User: The site on this glucosamine-6-phosphate isomerase/6-phosphogluconolactonase from Slackia mixes oily side chains with polar groups and exposed backbone. How does a nanobody cover the oily parts without stranding the polar ones away from water? Both chains here are numbered sequentially, with no antibody scheme.

Target: MQIMVAKDSEELAAYAADCVAEVVCEKPGCTLGFDVFPDGVDVYGQLSARYVEEALDFSRVAAFGVTESRVGRNDGGDDEAYPVRARLDAELFGATNIHSENVCTPGGAAADPHAVCAAFEAQIRLQGGIDTLILSLGPNGELGANVPGDFFSNETCYNEERGEFTMGIGTVMEARRIVVVASGAAYADIVNQAFYGPITPKVPASILQFHPNAIAVLDDAAFSACDAAQKLEEQEHHHHHHGEN

Starting nanobody: QVQLVESGGGSVQAGGSLRLSCAASGYTSSLYWLGWFRQAPGKEREGVAALNNGNGRTYYADSVKGRFTVSLDNAKNTVYLQMNSLKPEDTALYYCAADSRKTTSITTFFNAKYWGQGTQVTVSA

The two are predicted to dock like this:
Amino acid sequence: MQIMVAKDSEELAAYAADCVAEVVCEKPGCTLGFDVFPDGVDVYGQLSARYVEEALDFSRVAAFGVTESRVGRNDGGDDEAYPVRARLDAELFGATNIHSENVCTPGGAAADPHAVCAAFEAQIRLQGGIDTLILSLGPNGELGANVPGDFFSNETCYNEERGEFTMGIGTVMEARRIVVVASGAAYADIVNQAFYGPITPKVPASILQFHPNAIAVLDDAAFSACDAAQKLEEQEHHHHHHGEN
Amino acid sequence: QVQLVESGGGSVQAGGSLRLSCAASGYTSSLYWLGWFRQAPGKEREGVAALNNGNGRTYYADSVKGRFTVSLDNAKNTVYLQMNSLKPEDTALYYCAADSRKTTSITTFFNAKYWGQGTQVTVSA
């Protein structure tokens, strides 16, 4: 797994946007997966600026959301709430030339949850899989709505406790490239656990260590626990070499 | 009934090498996912290396990448773990795991149905 450390959240957002822009340039008809980011992590503002200022062309891009809420009971109509789709539209898609019919989130307020998940997986397969998937690391190592547990999920599933559909961990790991983002000191310990700790479903993102083409894009604050642990490990190896003599 | 029998564990000094073997027998379907987990005392079991027999792809934990190699001998129904440049941190009980479900998802390996009893690897400083 590759680690890229930016000095702050602005540089981090630029690095993450470059990773997505690179695949759009290399493969104009690519298939992308998009998570939502916390406030202050402006990956999508950086990416839409490349459309506006550098003519980055999204017109042939297929896009899949990582999560969607099963929310908004219809009041006698079909005006379903897709708050993740709406947020992605506001933050990214509405500011680019992506065709709205090429965007899909794993949602459906009135449908059987299992049928919603199966249809979403089928759409990903029809596109030939995901070329690049961009993820926001959750505070407990979540990827999408895949929370700490006893097993890694497989395909897209419904988390009943959260009321959310999510790409399953198996779906995530099928992407050809993964970009995972974490910013800020609040993430320092979980970043160290996920990328330098044991691979366990207790830390869902730890599975990314097994991915052949994953990159973590972090800022200094999010990397701070990893940096401290590496410096301590270097001191221990130095003492071992002295002791061996 | 599927049986997985590990061998090749032992004690070695840091910087040394070991080769673990896992002989598989008693399966009625081809084993599609094969690989290795480990568990150090007082720690959770962790994935180490995996191989998909359908496409030949291999997967490694970052802590072992470049040092460990997983391979399969289909003629012998044996999966191997070549462990080079061993460190004290590699000390653990190493388990072979396998599954016959035909998927490309690595989570099938992490949720494997068949498990060996384990072989001990001890790396002294």

Reply: In the starting model, the binder's CDR3 loop lays Ile106, Thr107, Phe109 and Phe110 against a patch that includes target Phe152, Ile169, Met173 and Phe210. Nearby, it forms hydrogen bonds with target Asn154 and Glu174. Every structure and binding effect here is computed, not measured. Each step is compared with the parent sequence, meaning the best design so far.

User: What does Arg57Val do in the binder's CDR2?

Reply: Predicted binding is essentially unchanged, so the parent sequence stays. Arginine only grazes target Pro212, and valine makes no lasting contact. The long, charged side chain seems to contribute little.

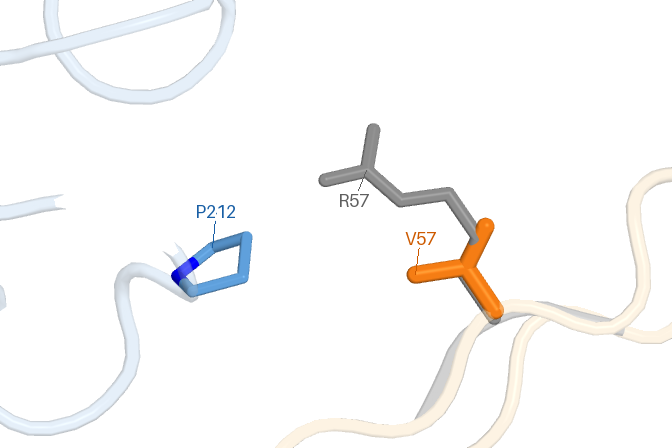
Arg57Val near target Pro212, with the old side chain gray, the new one orange and target residues blue. The close-ups each come from a single predicted structure, whose polar contacts are dashed; some don't hold up in repeat predictions, and the text doesn't count them.

User: And Thr107Leu, in CDR3?

Reply: Predicted binding is reduced, and the swap is dropped. Threonine sits against target Phe152, Ser153, Ile169 and Gly170 and hydrogen-bonds to Asn154. Leucine reaches target Ile207 but gives up that bond and the Ser153 contact. Elsewhere, binder Tyr59 and Ala61 lose contacts, and the backbone of binder Ser105 no longer bonds to target Glu174. The longer side chain may be nudging the binder out of place.

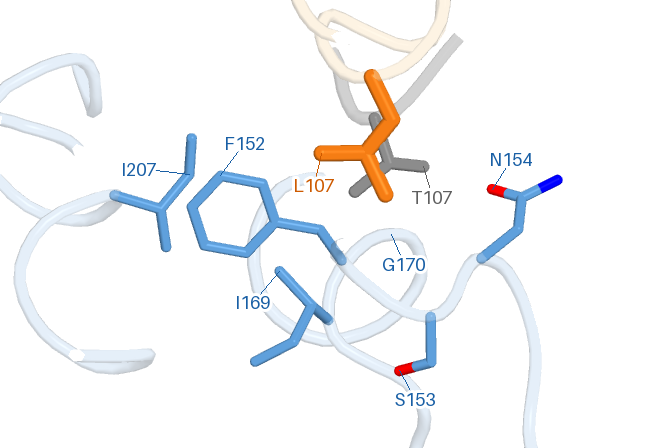
Thr107Leu with target Phe152, Asn154, Ile169, Gly170 and Ile207.

User: What about Ile106Leu together with Thr107Leu?

Reply: The calculation strongly disfavors the pair. In the parent sequence, Ile106 rests on target Met173 and Phe210, but the variant cannot be placed reliably, so its contacts are unknown. The drop exceeds that for Thr107Leu alone, suggesting that shape matters at 106 as well as oiliness, at least beside Leu107.

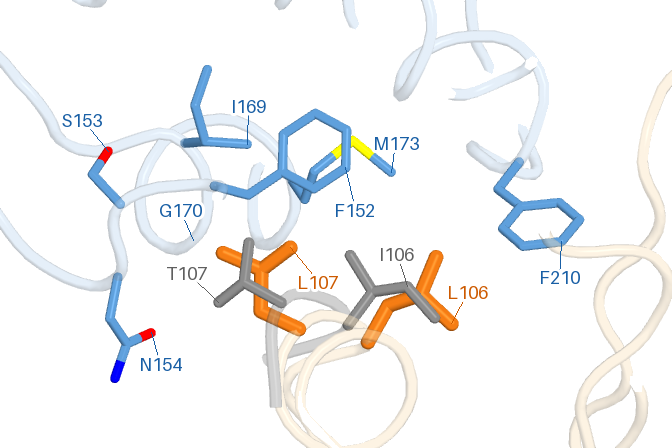
Ile106Leu and Thr107Leu with target Phe152, Ile169, Met173 and Phe210.

User: How does Tyr59Lys fare in CDR2?

Reply: Predicted binding is greatly reduced. Tyrosine lies against target Phe210 and Pro212, whereas lysine leaves the binder without a dependable placement. Bringing a charge up to those nonpolar rings may cost too much in lost hydration.

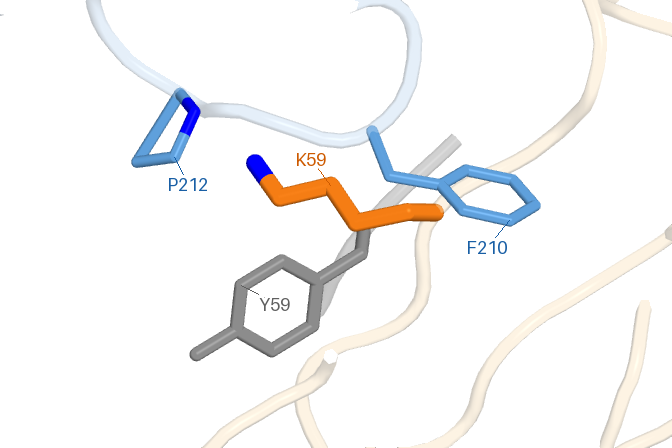
Tyr59Lys with target Phe210 and Pro212.

User: Suppose Ile106Thr is combined with Thr107Phe.

Reply: This is heavily disfavored by the calculation, which finds no convincing arrangement for the complex. Threonine offers less nonpolar surface to target Met173 and Phe210, while phenylalanine may crowd the space by target Ile169 and Gly170. Either could be responsible.

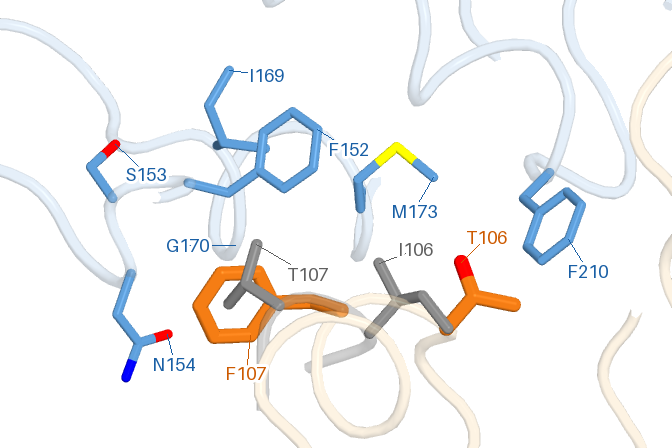
Ile106Thr and Thr107Phe with target Phe152, Ile169, Gly170, Met173 and Phe210.

User: What happens with Tyr59Asp and Thr107Ser?

Reply: Predicted binding is sharply reduced, and the binder's position becomes uncertain. Aspartate replaces the ring beside target Phe210 with a charge. Serine keeps the hydroxyl at 107 but lacks threonine's methyl group, leaving less to fill the space by target Phe152 and Ile169. Their effects cannot be separated.

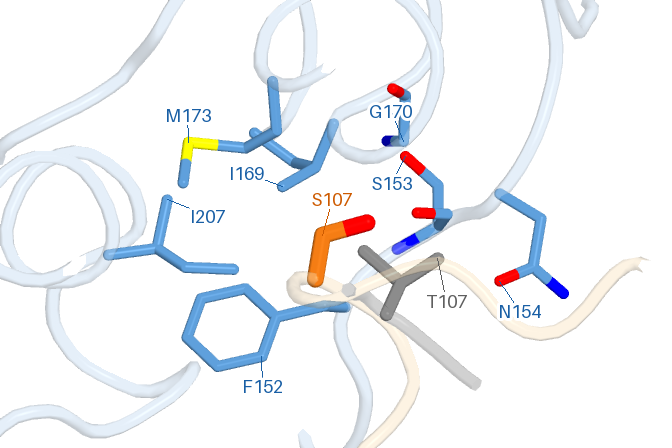
Thr107Ser near target Phe152, Asn154 and Ile169, with the variant laid onto the earlier design's pose.

User: And Ile106Asn with Phe110Tyr?

Reply: The calculation strongly disfavors these swaps too, giving no trustworthy binding geometry. In the parent sequence, Phe110 nestles among target Phe152, Ile199, Ile207 and Phe210, next to the surface Ile106 covers. Both swaps add polar groups to oily surroundings, where they may lack hydrogen-bond partners, though neither is tested alone.

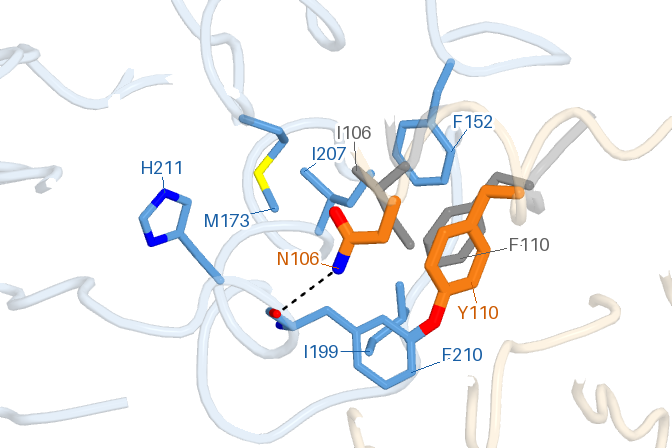
Ile106Asn and Phe110Tyr with target Phe152, Met173, Ile199, Ile207 and Phe210.

User: What does Thr108Ile do in CDR3?

Reply: Predicted binding is improved, and this becomes the parent sequence. Threonine only brushes target Asn154, and isoleucine has no persistent target contact, so direct contacts do not explain the gain. Elsewhere, binder Gly47 in the framework gains a backbone-to-backbone hydrogen bond with target Ile199, while binder Tyr59 leaves Pro212 and binder Ala61 leaves Phe210. The swap may act indirectly, by changing how the loop and framework settle.

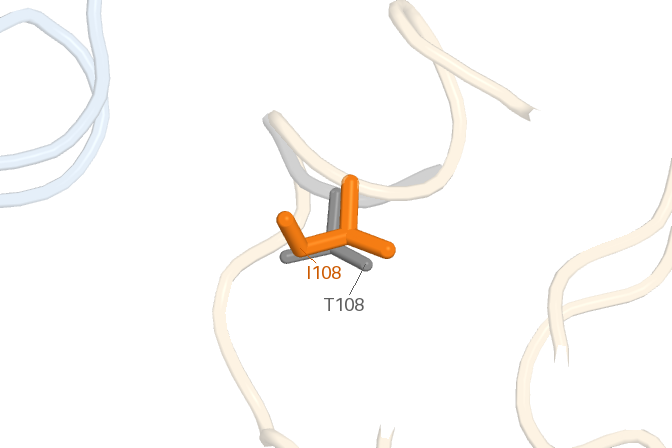
Thr108Ile, with no target residue close enough to be drawn.

User: How about Tyr59Leu?

Reply: Predicted binding is much reduced, and Tyr59 stays. Tyrosine now touches only target Phe210, while leucine touches both Phe210 and Pro212. Binder Ala61 regains Phe210 and binder Thr107 regains Gly170, although binder Phe109 loses Phe210. These contacts hardly account for so large a drop, but being nonpolar is evidently not enough at 59.

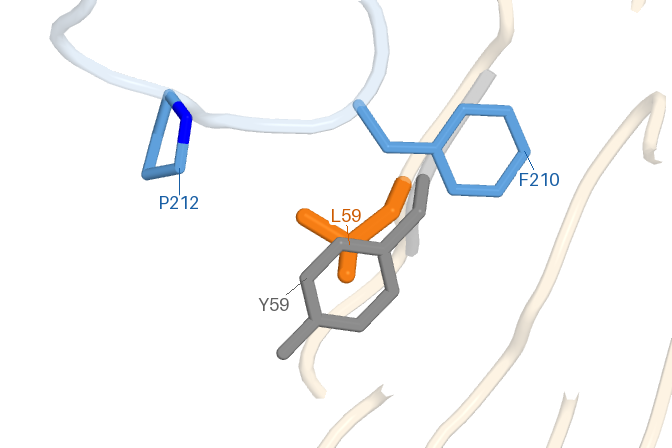
Tyr59Leu with target Phe210 and Pro212.

User: What comes of Ile106Ser with Phe110Val?

Reply: The pair is strongly disfavored by the calculation, and no reliable complex emerges. Both side chains shrink, which would probably leave target Met173, Phe210 and the hollow around Ile207 poorly covered. Each swap's share of the loss is unknown.

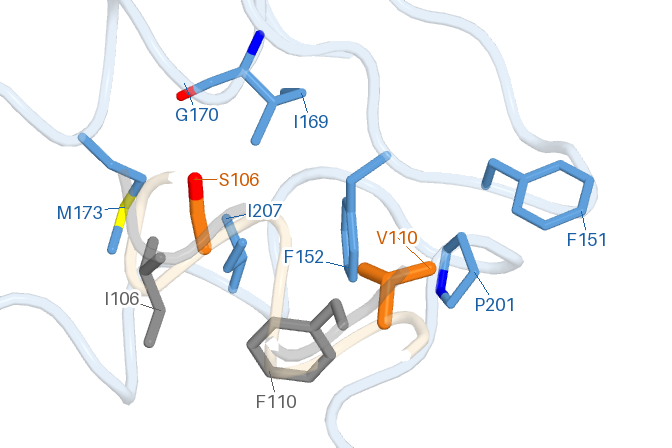
Ile106Ser and Phe110Val near target Phe152, Met173 and Ile207, with the variant laid onto the earlier design's pose.

User: And Thr107Val?

Reply: The calculation favors it, so Val107 joins Ile108 in the parent sequence. Just before the swap, threonine touches target Phe152 and Ile169 and hydrogen-bonds to Asn154. Valine cannot make that bond, but it fits against all of these residues, plus Ser153 and Gly170. It has nearly threonine's shape, with a methyl in place of the hydroxyl. A compact fit therefore seems to matter more than the bond, and leucine's earlier setback probably reflects its shape.

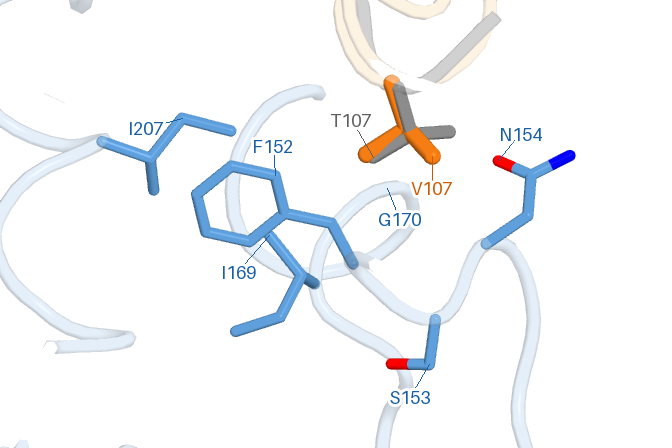
Thr107Val with target Phe152, Ser153, Asn154, Ile169 and Gly170.

User: What about Gly54Asp in CDR2?

Reply: Predicted binding is about the same, and glycine is kept. Neither residue stays in touch with the target, so the added charge presumably remains in water.

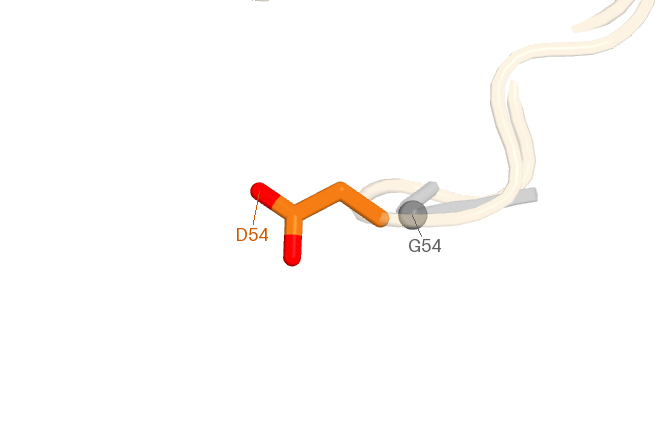
Gly54Asp, with no target residue close enough to be drawn.

User: How do Phe109Ile and Asn111Gln fare together in CDR3?

Reply: Predicted binding is greatly improved, and both enter the parent sequence. Phe109 touches target Phe210, whereas isoleucine has no regular target contact. Asn111 lies against target Phe151 and hydrogen-bonds to the backbone of Phe152, and glutamine keeps only the Phe151 contact. Since contacts are lost, they do not explain the gain. The loop may sit more comfortably, but neither swap can be credited alone.

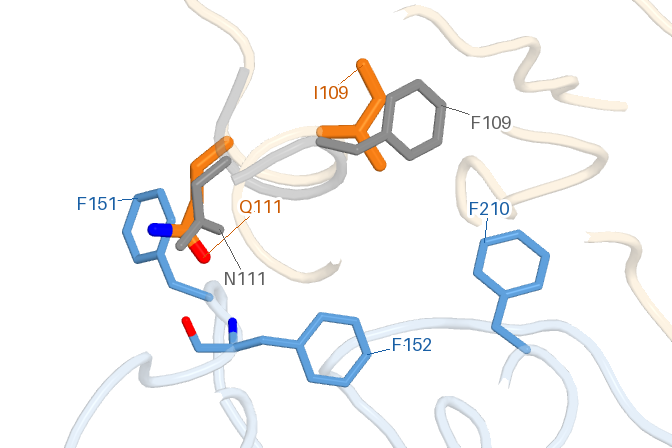
Phe109Ile and Asn111Gln with target Phe151, Phe152 and Phe210.

User: What does Val107Tyr do?

Reply: Predicted binding is greatly reduced, so valine stays. Tyrosine hydrogen-bonds to target Asn154 and still touches Gly170, but loses valine's contacts with Phe152 and Ile169. Binder Ile106 also comes off target Met173. Binder Ser105 trades its bond to Asn154 for one to the Gly170 backbone and moves against Glu174. The ring appears too bulky for this spot, and the new hydrogen bonds do not make up for the lost nonpolar fit.

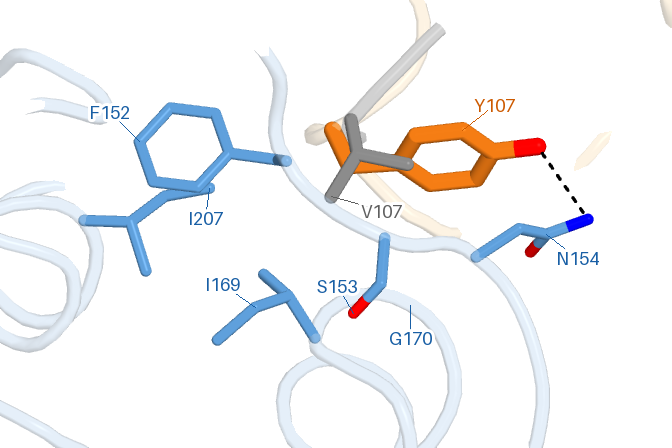
Val107Tyr with target Phe152, Asn154, Ile169 and Gly170.

User: And Tyr59Ser?

Reply: Predicted binding is effectively unchanged, and the parent sequence keeps tyrosine. Serine still touches target Phe210 and adds a hydrogen bond to its backbone, which may offset losing the ring. Tyrosine and serine are both uncharged and carry a hydroxyl, unlike lysine, aspartate or leucine. That may be what suits this position, though those swaps are made on earlier parent sequences, and aspartate only in a pair.

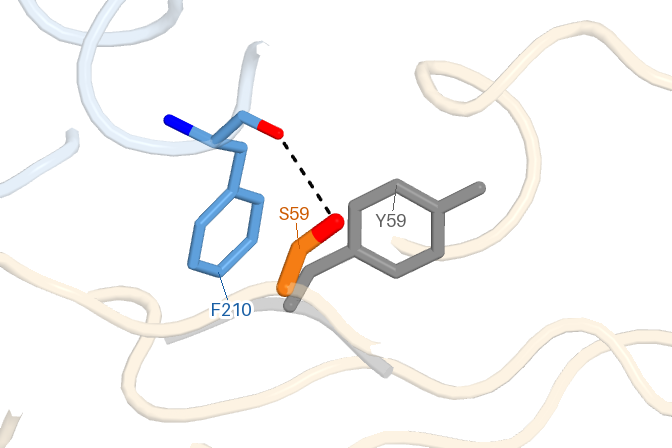
Tyr59Ser with target Phe210.

User: Which design comes out best overall?

Reply: The one carrying Thr107Val, Thr108Ile, Phe109Ile and Asn111Gln, all in CDR3. Its predicted binding is greatly improved over the start, and its interface is modelled with confidence.

Final nanobody: QVQLVESGGGSVQAGGSLRLSCAASGYTSSLYWLGWFRQAPGKEREGVAALNNGNGRTYYADSVKGRFTVSLDNAKNTVYLQMNSLKPEDTALYYCAADSRKTTSIVIIFQAKYWGQGTQVTVSA

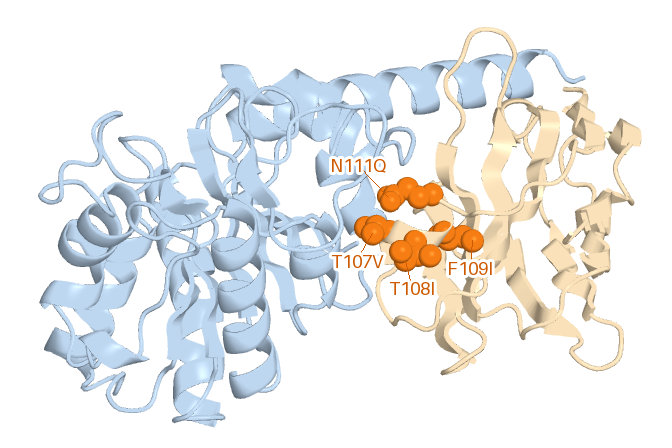
The whole final complex, with the target pale blue, the binder pale orange and the side chains that differ from the start as orange spheres.

User: So what does this target want from a binder?

Reply: The predictions favor a closely fitted nonpolar core in CDR3. Binder Ile106 covers target Met173 and Phe210, while binder Phe110 sits among Phe152, Ile199, Ile207 and Phe210. Every variant that alters either fares much worse, though always with two swaps at once. At 107, facing target Phe152, Ile169 and Gly170, the preference is for a small side chain that branches close to the backbone, with valine ahead of threonine.

Around that core, the favored design has hydrogen bonds from binder Thr104 and Ser105 to target Glu174, and from Ser105 to Asn154. In the framework, binder Gly47 bonds to the backbone of target Ile199, and binder Asp62 to Met1 and Gln209, although no step changes these binder residues. Tyrosine or serine suits 59, beside target Phe210. The calculation also favors Ile108 and the pairing of Ile109 with Gln111, though of these only Gln111 steadily touches the target, at Phe151.

The predictions argue against long or aromatic side chains at 107, against a charge or leucine at 59, and, less certainly, against smaller or more polar residues at 106 and 110. An extra contact or hydrogen bond is not by itself a sign of better predicted binding.